The target is aspartate 1-decarboxylase from Bacteroidota.

Target sequence: MHHNILKAKIHTVRVTEANVKYKGSITIDEDLLDAAKIKKYEQLYINNASNGSRIMTYVLPGKRGSGEVCMNGGAALHAKEGDIVHVLAFCSLSDEELDKHIPLVVFTDENNHIESIEEYL

Starting minibinder: GMKIQEVLDRTSNEELKRVARILLENGIDDREQLAEKYWELKKLGISKRESAAFFDFAFELQAQ

Structure prediction before any mutation:
């Protein structure tokens, strides 16, 4: 049996741009994606701490070290520049894999750079 | 939006109550103010783990 399990959280990032004209997605600095072990095109849930919205979209990698977090297309309808968002990633795990699984939390500074990577116990 | 007092009133978790009291004592009364002050929370004695737990609970209240 397979279960949909929290793989990682990024807590937190500030939205640097919201662009309704781009294809619906979220663009995130690839350094953050690497830290959270998130791959290009992966499905993410985005919780907007500033306004309370919760959306699902897919991810595109942004320039490394830029701190970029851009809400694109349909995602831009649910956020504006300056909003604080939490990024949640999930994975599919078998019963056997669950016993060894520990989700990650990536904590960030005010510029969206990695501050620490910790186990989500 | 969500009121910090509502979190204090509705949670049975003492850690979240402690966080809510600190926020209220420092004039942070709602979600918008909390988000605006996020990077100042450490100076108030609220760790990043505590802030993450607090936001997780706040999103759960919203779903009710």
């Amino acid at each position: 049996m397979h279960h949909n399990i929290l793989k990682a959280k990024i807590h937190t990032v500030r939205v640097t741009e919201a662009n309704v004209k781009y294809k619906g997605s979220i663009t995130i600095d690839e350094d953050l994606l690497d830290a959270a072990k998130i791959k290009k095109y992966e499905q993410l849930y985005i919780n907007n701490a500033s306004n309370g919205s919760r959306i699902m979209t897919y991810v595109l990698p942004g320039k490394r070290g830029s701190g970029e977090v851009c809400m694109n297309g349909g995602a831009a309808l649910h956020a504006k520049e300056g909003d604080i968002v939490h990024v949640l990633a999930f994975c599919s795990l078998s019963d056997e894999e669950l016993d060894k699984h520990i989700p990650l939390v990536v904590f960030t500074d005010e510029n969206n750079h990695i501050e620490s990577i910790e186990e989500y116990l | 939006g969500m009121k910090i007092q509502e979190v204090l009133d509705r949670t049975s978790n003492e850690e979240l109550k402690r966080v809510a009291r600190i926020l209220l004592e420092n004039g942070i009364d709602d979600r918008e103010q909390l988000a605006e002050k996020y990077w100042e929370l450490k100076k108030l004695g609220i760790s990043k783990r505590e802030s993450a737990a607090f936001f997780d609970f706040a999103f759960e209240l919203q779903a009710q």

Every structure here is modeled, so take each effect on binding as a prediction, not a measurement.

## Step 1: Positions 31 and 38

We assess the binder carrying p.Arg31Gln and p.Tyr38Phe, and it is predicted to bind about as strongly as the start, our current lead. Arg31 lies along target residues Ala49 to Gly52, whereas glutamine reaches only Ala49, hydrogen-bonding to its backbone. Phenylalanine still rests against the target's His11 and Thr12 but, lacking tyrosine's hydroxyl, loses the hydrogen bond to His11. We keep neither swap.

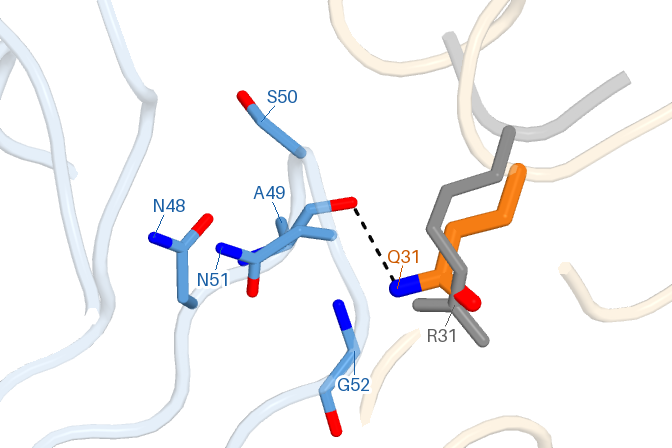
Here is p.Arg31Gln beside target Ala49 to Gly52, with the old side chain gray, the new one orange and target residues blue. These views use one predicted model apiece and draw its polar contacts as dashes; the text follows the consensus of the predictions, so the two can differ.

## Step 2: Positions 31 and 35

Two swaps go into helix 3, p.Arg31Val and p.Ala35Phe, and predicted binding is essentially unchanged. The short valine makes no lasting contact, while position 35 trades the target's Ser50 for Ala49. Elsewhere, contacts come and go, perhaps canceling out. The start remains our lead.

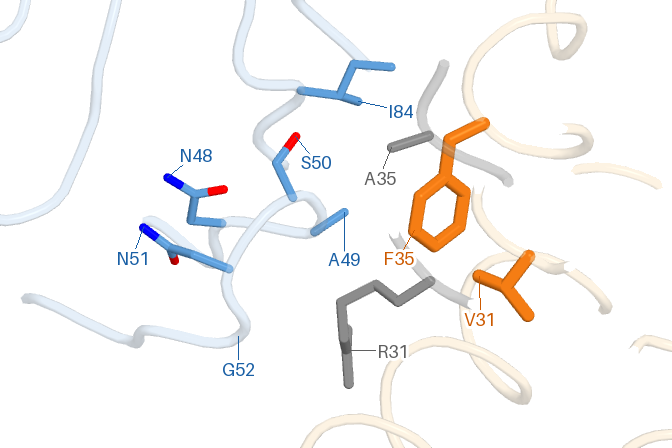
The swaps p.Arg31Val and p.Ala35Phe appear with target Ala49, Ser50 and Ile84.

## Step 3: Positions 31 and 49

As I read the prediction, p.Arg31Met with p.Arg49Glu is a non-event for binding. Met31 only grazes the target's Ala49. At binder position 49, a salt bridge to target Glu118 gives way to two neighboring negative charges. That sounds costly, but a new bridge from binder Glu60 to target Arg54 may compensate. We leave both swaps behind.

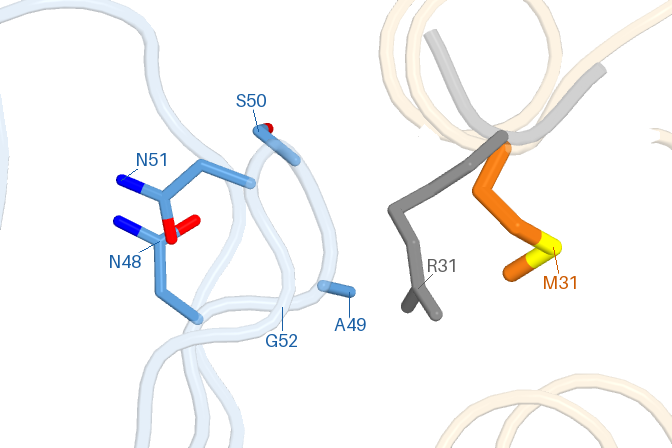
We see p.Arg31Met near target Ala49 to Gly52.

## Step 4: Position 31

With p.Arg31His alone, the binder is expected to hold about as well as the current lead. Histidine replaces arginine's broad packing with a hydrogen bond to the backbone of target Ala49. That packing seems dispensable, but the lead stands.

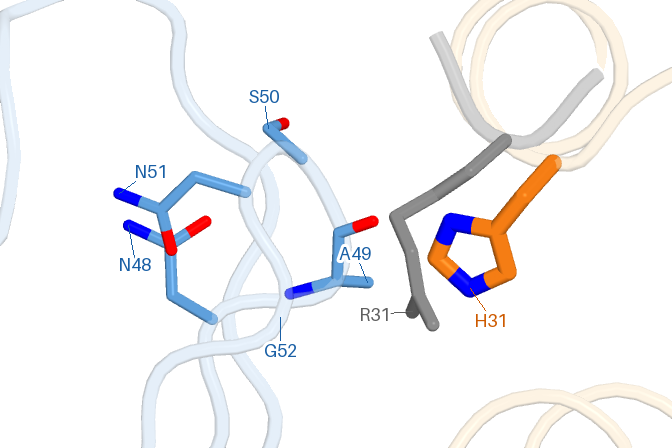
This is p.Arg31His alongside target Ala49 to Gly52.

## Step 5: Position 59

We make a swap in helix 4, p.Phe59Val, and the predicted outcome is a decline. The phenylalanine ring sits against the target's Asn47, Asn48, Ala49, Gly52 and Arg54. Valine is probably too small to cover that patch, although this variant cannot be placed reliably on the target, so its contacts are unknown. Phe59 stays.

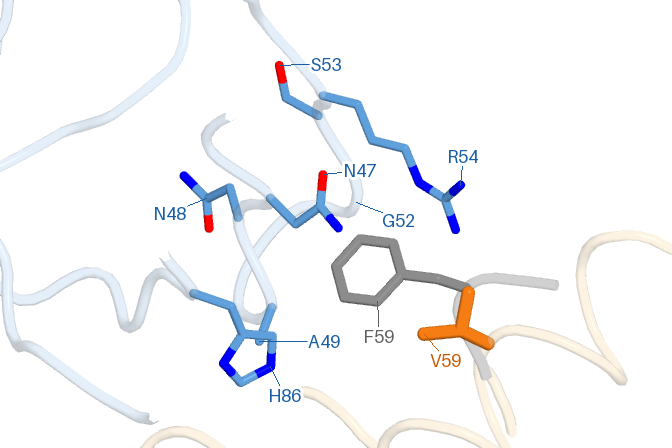
The site of p.Phe59Val is drawn with target Asn47, Ala49, Gly52 and Arg54.

## Step 6: Position 38

To my eye, p.Tyr38His is neutral for modeled binding. Tyrosine hydrogen-bonds to the target's His11, while histidine bonds to neighboring Thr12 and leans on it. One polar contact apparently stands in for another, and we continue with tyrosine.

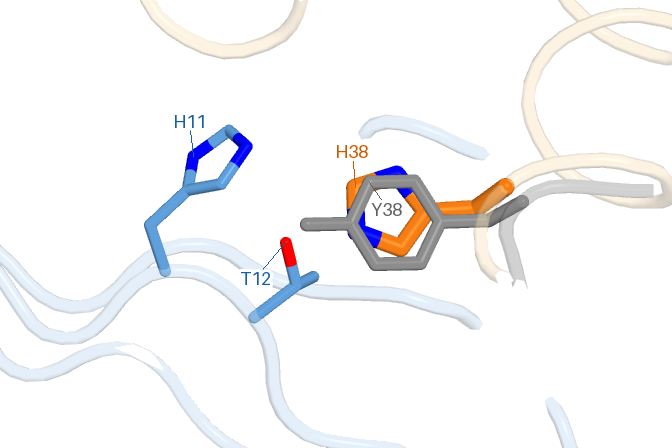
Here p.Tyr38His faces target His11 and Thr12.

## Step 7: Positions 32 and 48

Next we assess p.Glu32Ala with p.Lys48Arg, and this variant is predicted to bind more strongly than the current lead. Glu32 has no stable partner, and alanine just brushes target Ser50. Arg48, like lysine, lies against target Phe107 and forms a salt bridge with Glu115, though lysine's bond to the Thr108 backbone is absent. These contacts don't explain the gain, and we can't credit either swap alone. Both go forward.

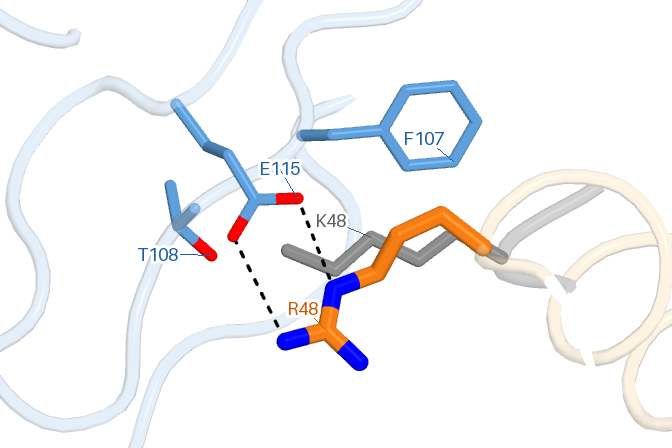
We see p.Lys48Arg with target Phe107, Thr108 and Glu115.

## Step 8: Positions 39 and 49

The binder receives p.Trp39His and p.Arg49Gln, with no real change in computed binding. His39 keeps tryptophan's contacts with the target loop at Asp109 and Glu110 but gives up Thr12 and Thr108. Gln49 turns the salt bridge with target Glu118 into a hydrogen bond. Enough seems preserved to break even, and the lead stays put.

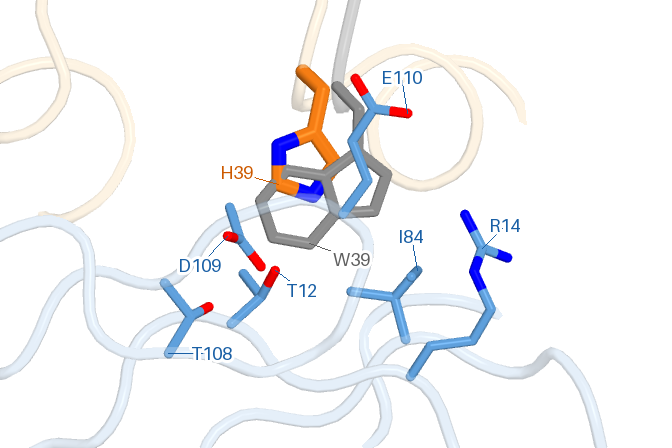
This view shows p.Trp39His with target Thr12 and Thr108 to Glu110.

## Step 9: Position 36

The way I see it, p.Glu36Asp does next to nothing for predicted binding. The side chain shortens and keeps its charge, and neither version holds a contact with the target, which probably explains the indifference. We retain Glu36.

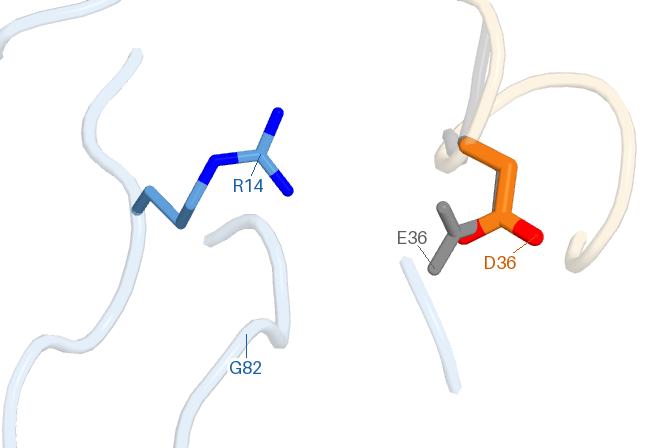
The swap p.Glu36Asp appears with target Arg14 and Gly82.

## Step 10: Position 31

Tested against the target, the p.Arg31Thr variant is modeled to bind much like the current lead. Threonine merely skims target Ala49, where arginine stretches on to Gly52. With such different side chains tolerated, I infer that position 31 contributes little. Arginine remains.

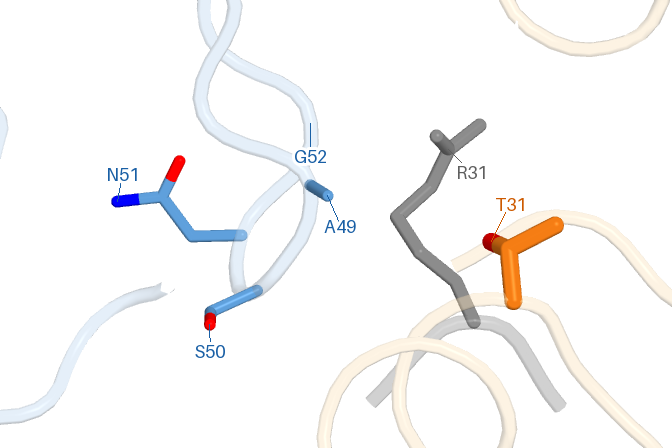
Here is p.Arg31Thr next to target Ala49 to Gly52.

## Step 11: Positions 36 and 38

We introduce p.Glu36Arg and p.Tyr38Phe, and predicted binding declines. Position 36 has no steady partner either way, while Phe38 keeps target Thr12 but loses His11. Phenylalanine is tolerated in step 1, so I suspect the charge reversal, perhaps through repulsion from target Arg14, but this pair can't settle it. Both are dropped.

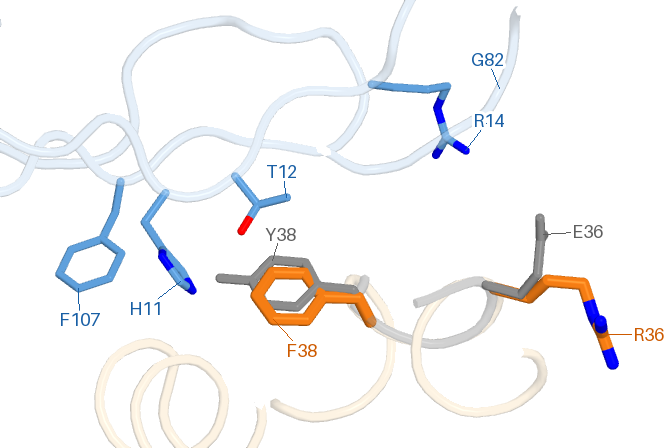
We see p.Glu36Arg and p.Tyr38Phe with target His11, Thr12 and Arg14.

## Step 12: Positions 48 and 49

I read p.Arg48Met with p.Arg49Asn as a loss for predicted binding. Methionine touches the target's Phe107 and Glu115 but cannot form a salt bridge. Asparagine hydrogen-bonds to target Glu118, yet no longer reaches Phe107 or the Glu119 backbone. Lost charge at 48, lost length at 49, or both could be responsible. The lead is unchanged.

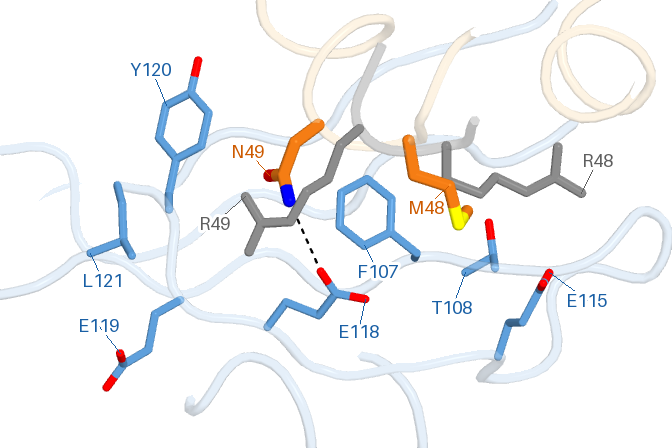
The swaps p.Arg48Met and p.Arg49Asn sit beside target Phe107, Glu115, Glu118 and Glu119.

## Step 13: Positions 38 and 39

Now we assess p.Tyr38Glu with p.Trp39His, and the variant is predicted to bind far more strongly than the current lead. In that lead, Tyr38 only rests against target His11 and Thr12, whereas glutamate hydrogen-bonds to His11. His39 keeps just target Asp109 and Glu110.

Look also at the binder's unchanged residues: Glu36 gains a salt bridge to target Arg14, and Arg48 bonds to the His11 backbone. Perhaps shedding two bulky rings lets the helices settle differently. The credit belongs to the pair, and both go forward.

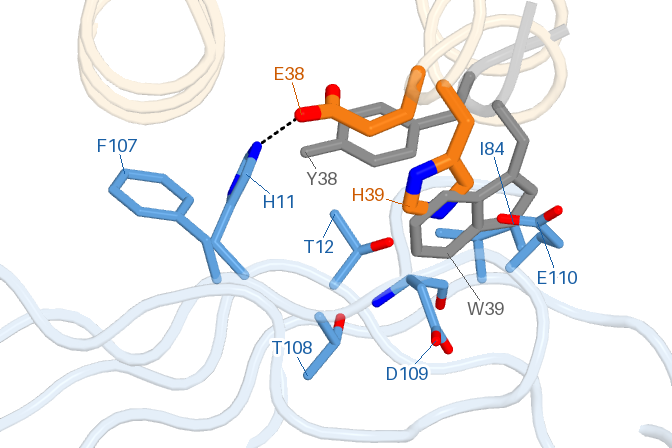
Here p.Tyr38Glu and p.Trp39His appear with target His11, Thr12, Asp109 and Glu110.

## Step 14: Position 59

One swap is made, p.Phe59His, and the outcome is a steep fall in expected binding. Histidine still meets the target's Asn47 and Gly52 but loses Asn48, Ala49 and Arg54. A smaller, more polar ring apparently cannot replace phenylalanine's broad nonpolar face. We keep Phe59.

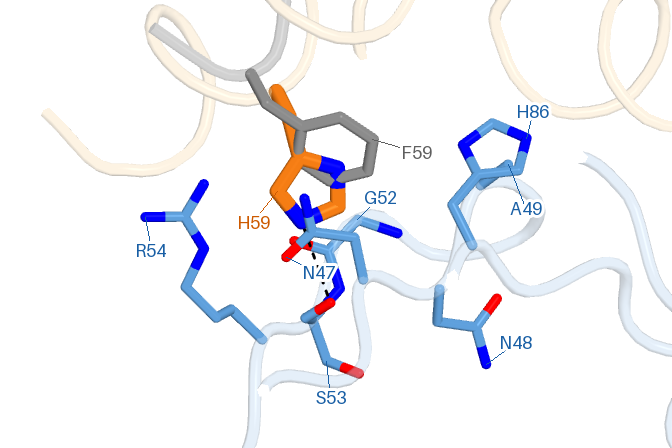
This is p.Phe59His among target Asn47, Asn48, Ala49, Gly52 and Arg54.

## Step 15: Position 49

By my reading, p.Arg49Gln on its own is a gain for predicted binding. Glutamine preserves the contacts with target Phe107 and the Glu119 backbone, and engages Glu118 by a hydrogen bond instead of a salt bridge. So positive charge seems unnecessary here, consistent with step 3. The contacts don't reveal why glutamine comes out ahead now, yet only breaks even alongside p.Trp39His in step 8. Gln49 joins the lead.

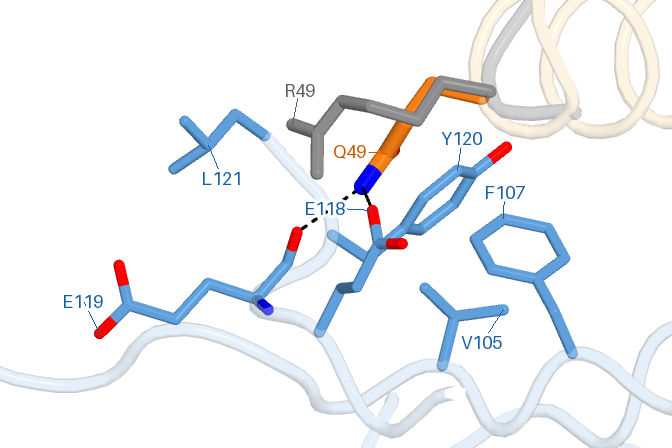
We see p.Arg49Gln with target Phe107, Glu118 and Glu119.

## Step 16: Positions 38 and 39

We examine p.Glu38His with p.Gly-for-histidine at 39, that is, p.His39Gly, and the variant is computed to bind far less strongly than the current lead. His38 touches target Thr12 and Ile84 but loses His11, and glycine leaves the Asp109 and Glu110 loop untouched. Binder Glu36 also loses its bridge to target Arg14. Glycine may loosen the helix too, though we can't apportion the blame. Neither swap stays.

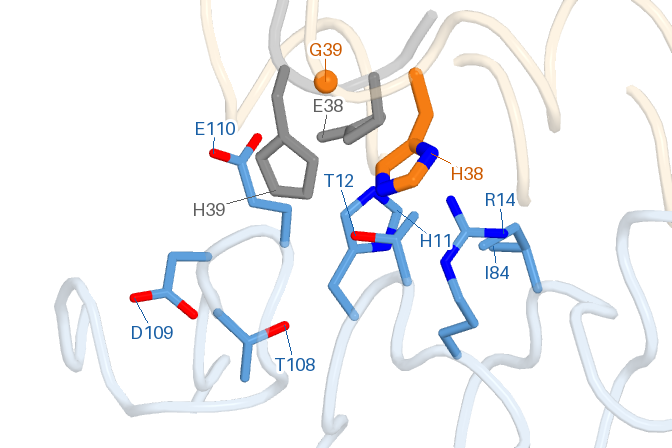
The swaps p.Glu38His and p.His39Gly are drawn with target His11, Thr12, Ile84, Asp109 and Glu110.

## Step 17: Position 59

We put p.Phe59Val into the current lead, and predicted binding drops sharply. Of the patch that phenylalanine covers, valine only grazes target Arg54. The gains elsewhere apparently cannot make up for the missing ring, so the lead holds.

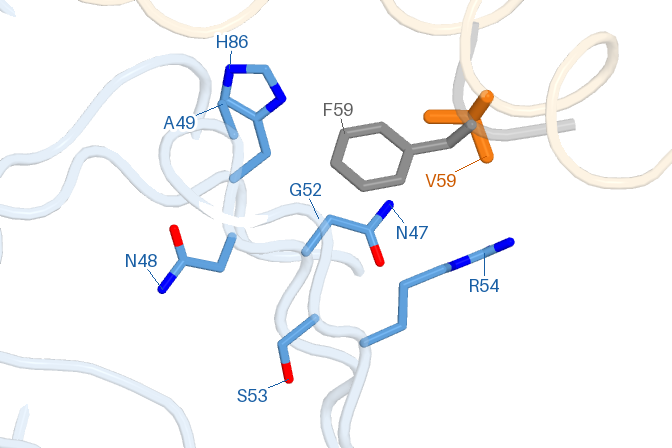
Here p.Phe59Val is shown with target Asn47, Ala49, Gly52 and Arg54.

## What this target wants

The best design carries p.Glu32Ala, p.Tyr38Glu, p.Trp39His, p.Lys48Arg and p.Arg49Gln. It is predicted to bind far better than the start, with a confidently modeled interface.

Final sequence: GMKIQEVLDRTSNEELKRVARILLENGIDDRAQLAEKEHELKKLGISRQESAAFFDFAFELQAQ

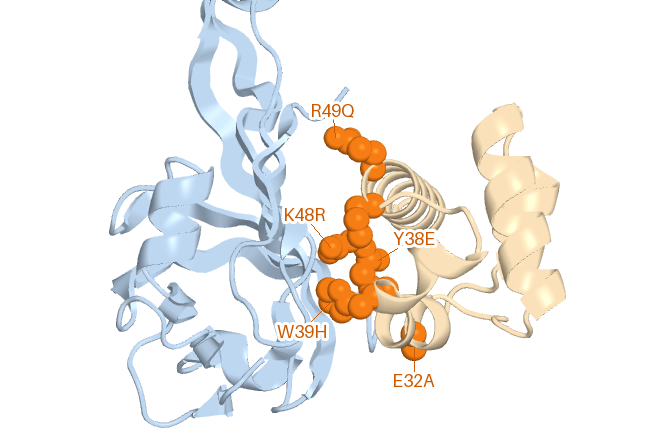
The whole complex shows the target in pale blue and the binder in pale orange, with changed side chains as orange spheres.

The predictions most clearly favor a large nonpolar ring at binder position 59, covering the target from Asn47 to Ala49, plus Gly52 and Arg54. Along the same helix, they favor a long positive side chain at 48 for target Phe107 and Glu115, and glutamine at 49 to reach Glu118 and the Glu119 backbone. Binder Phe55 lies against target His86, and binder Asp56 pairs with target Lys9, but neither is tested.

On helix 3, they favor Glu38 and His39 together, meeting the target's His11 and its Asp109 and Glu110 loop, with binder Glu36 available to target Arg14. Position 31 is forgiving.

They argue against valine or histidine at 59, and against three combinations in the binder: Arg36 with Phe38, Met48 with Asn49, and His38 with Gly39.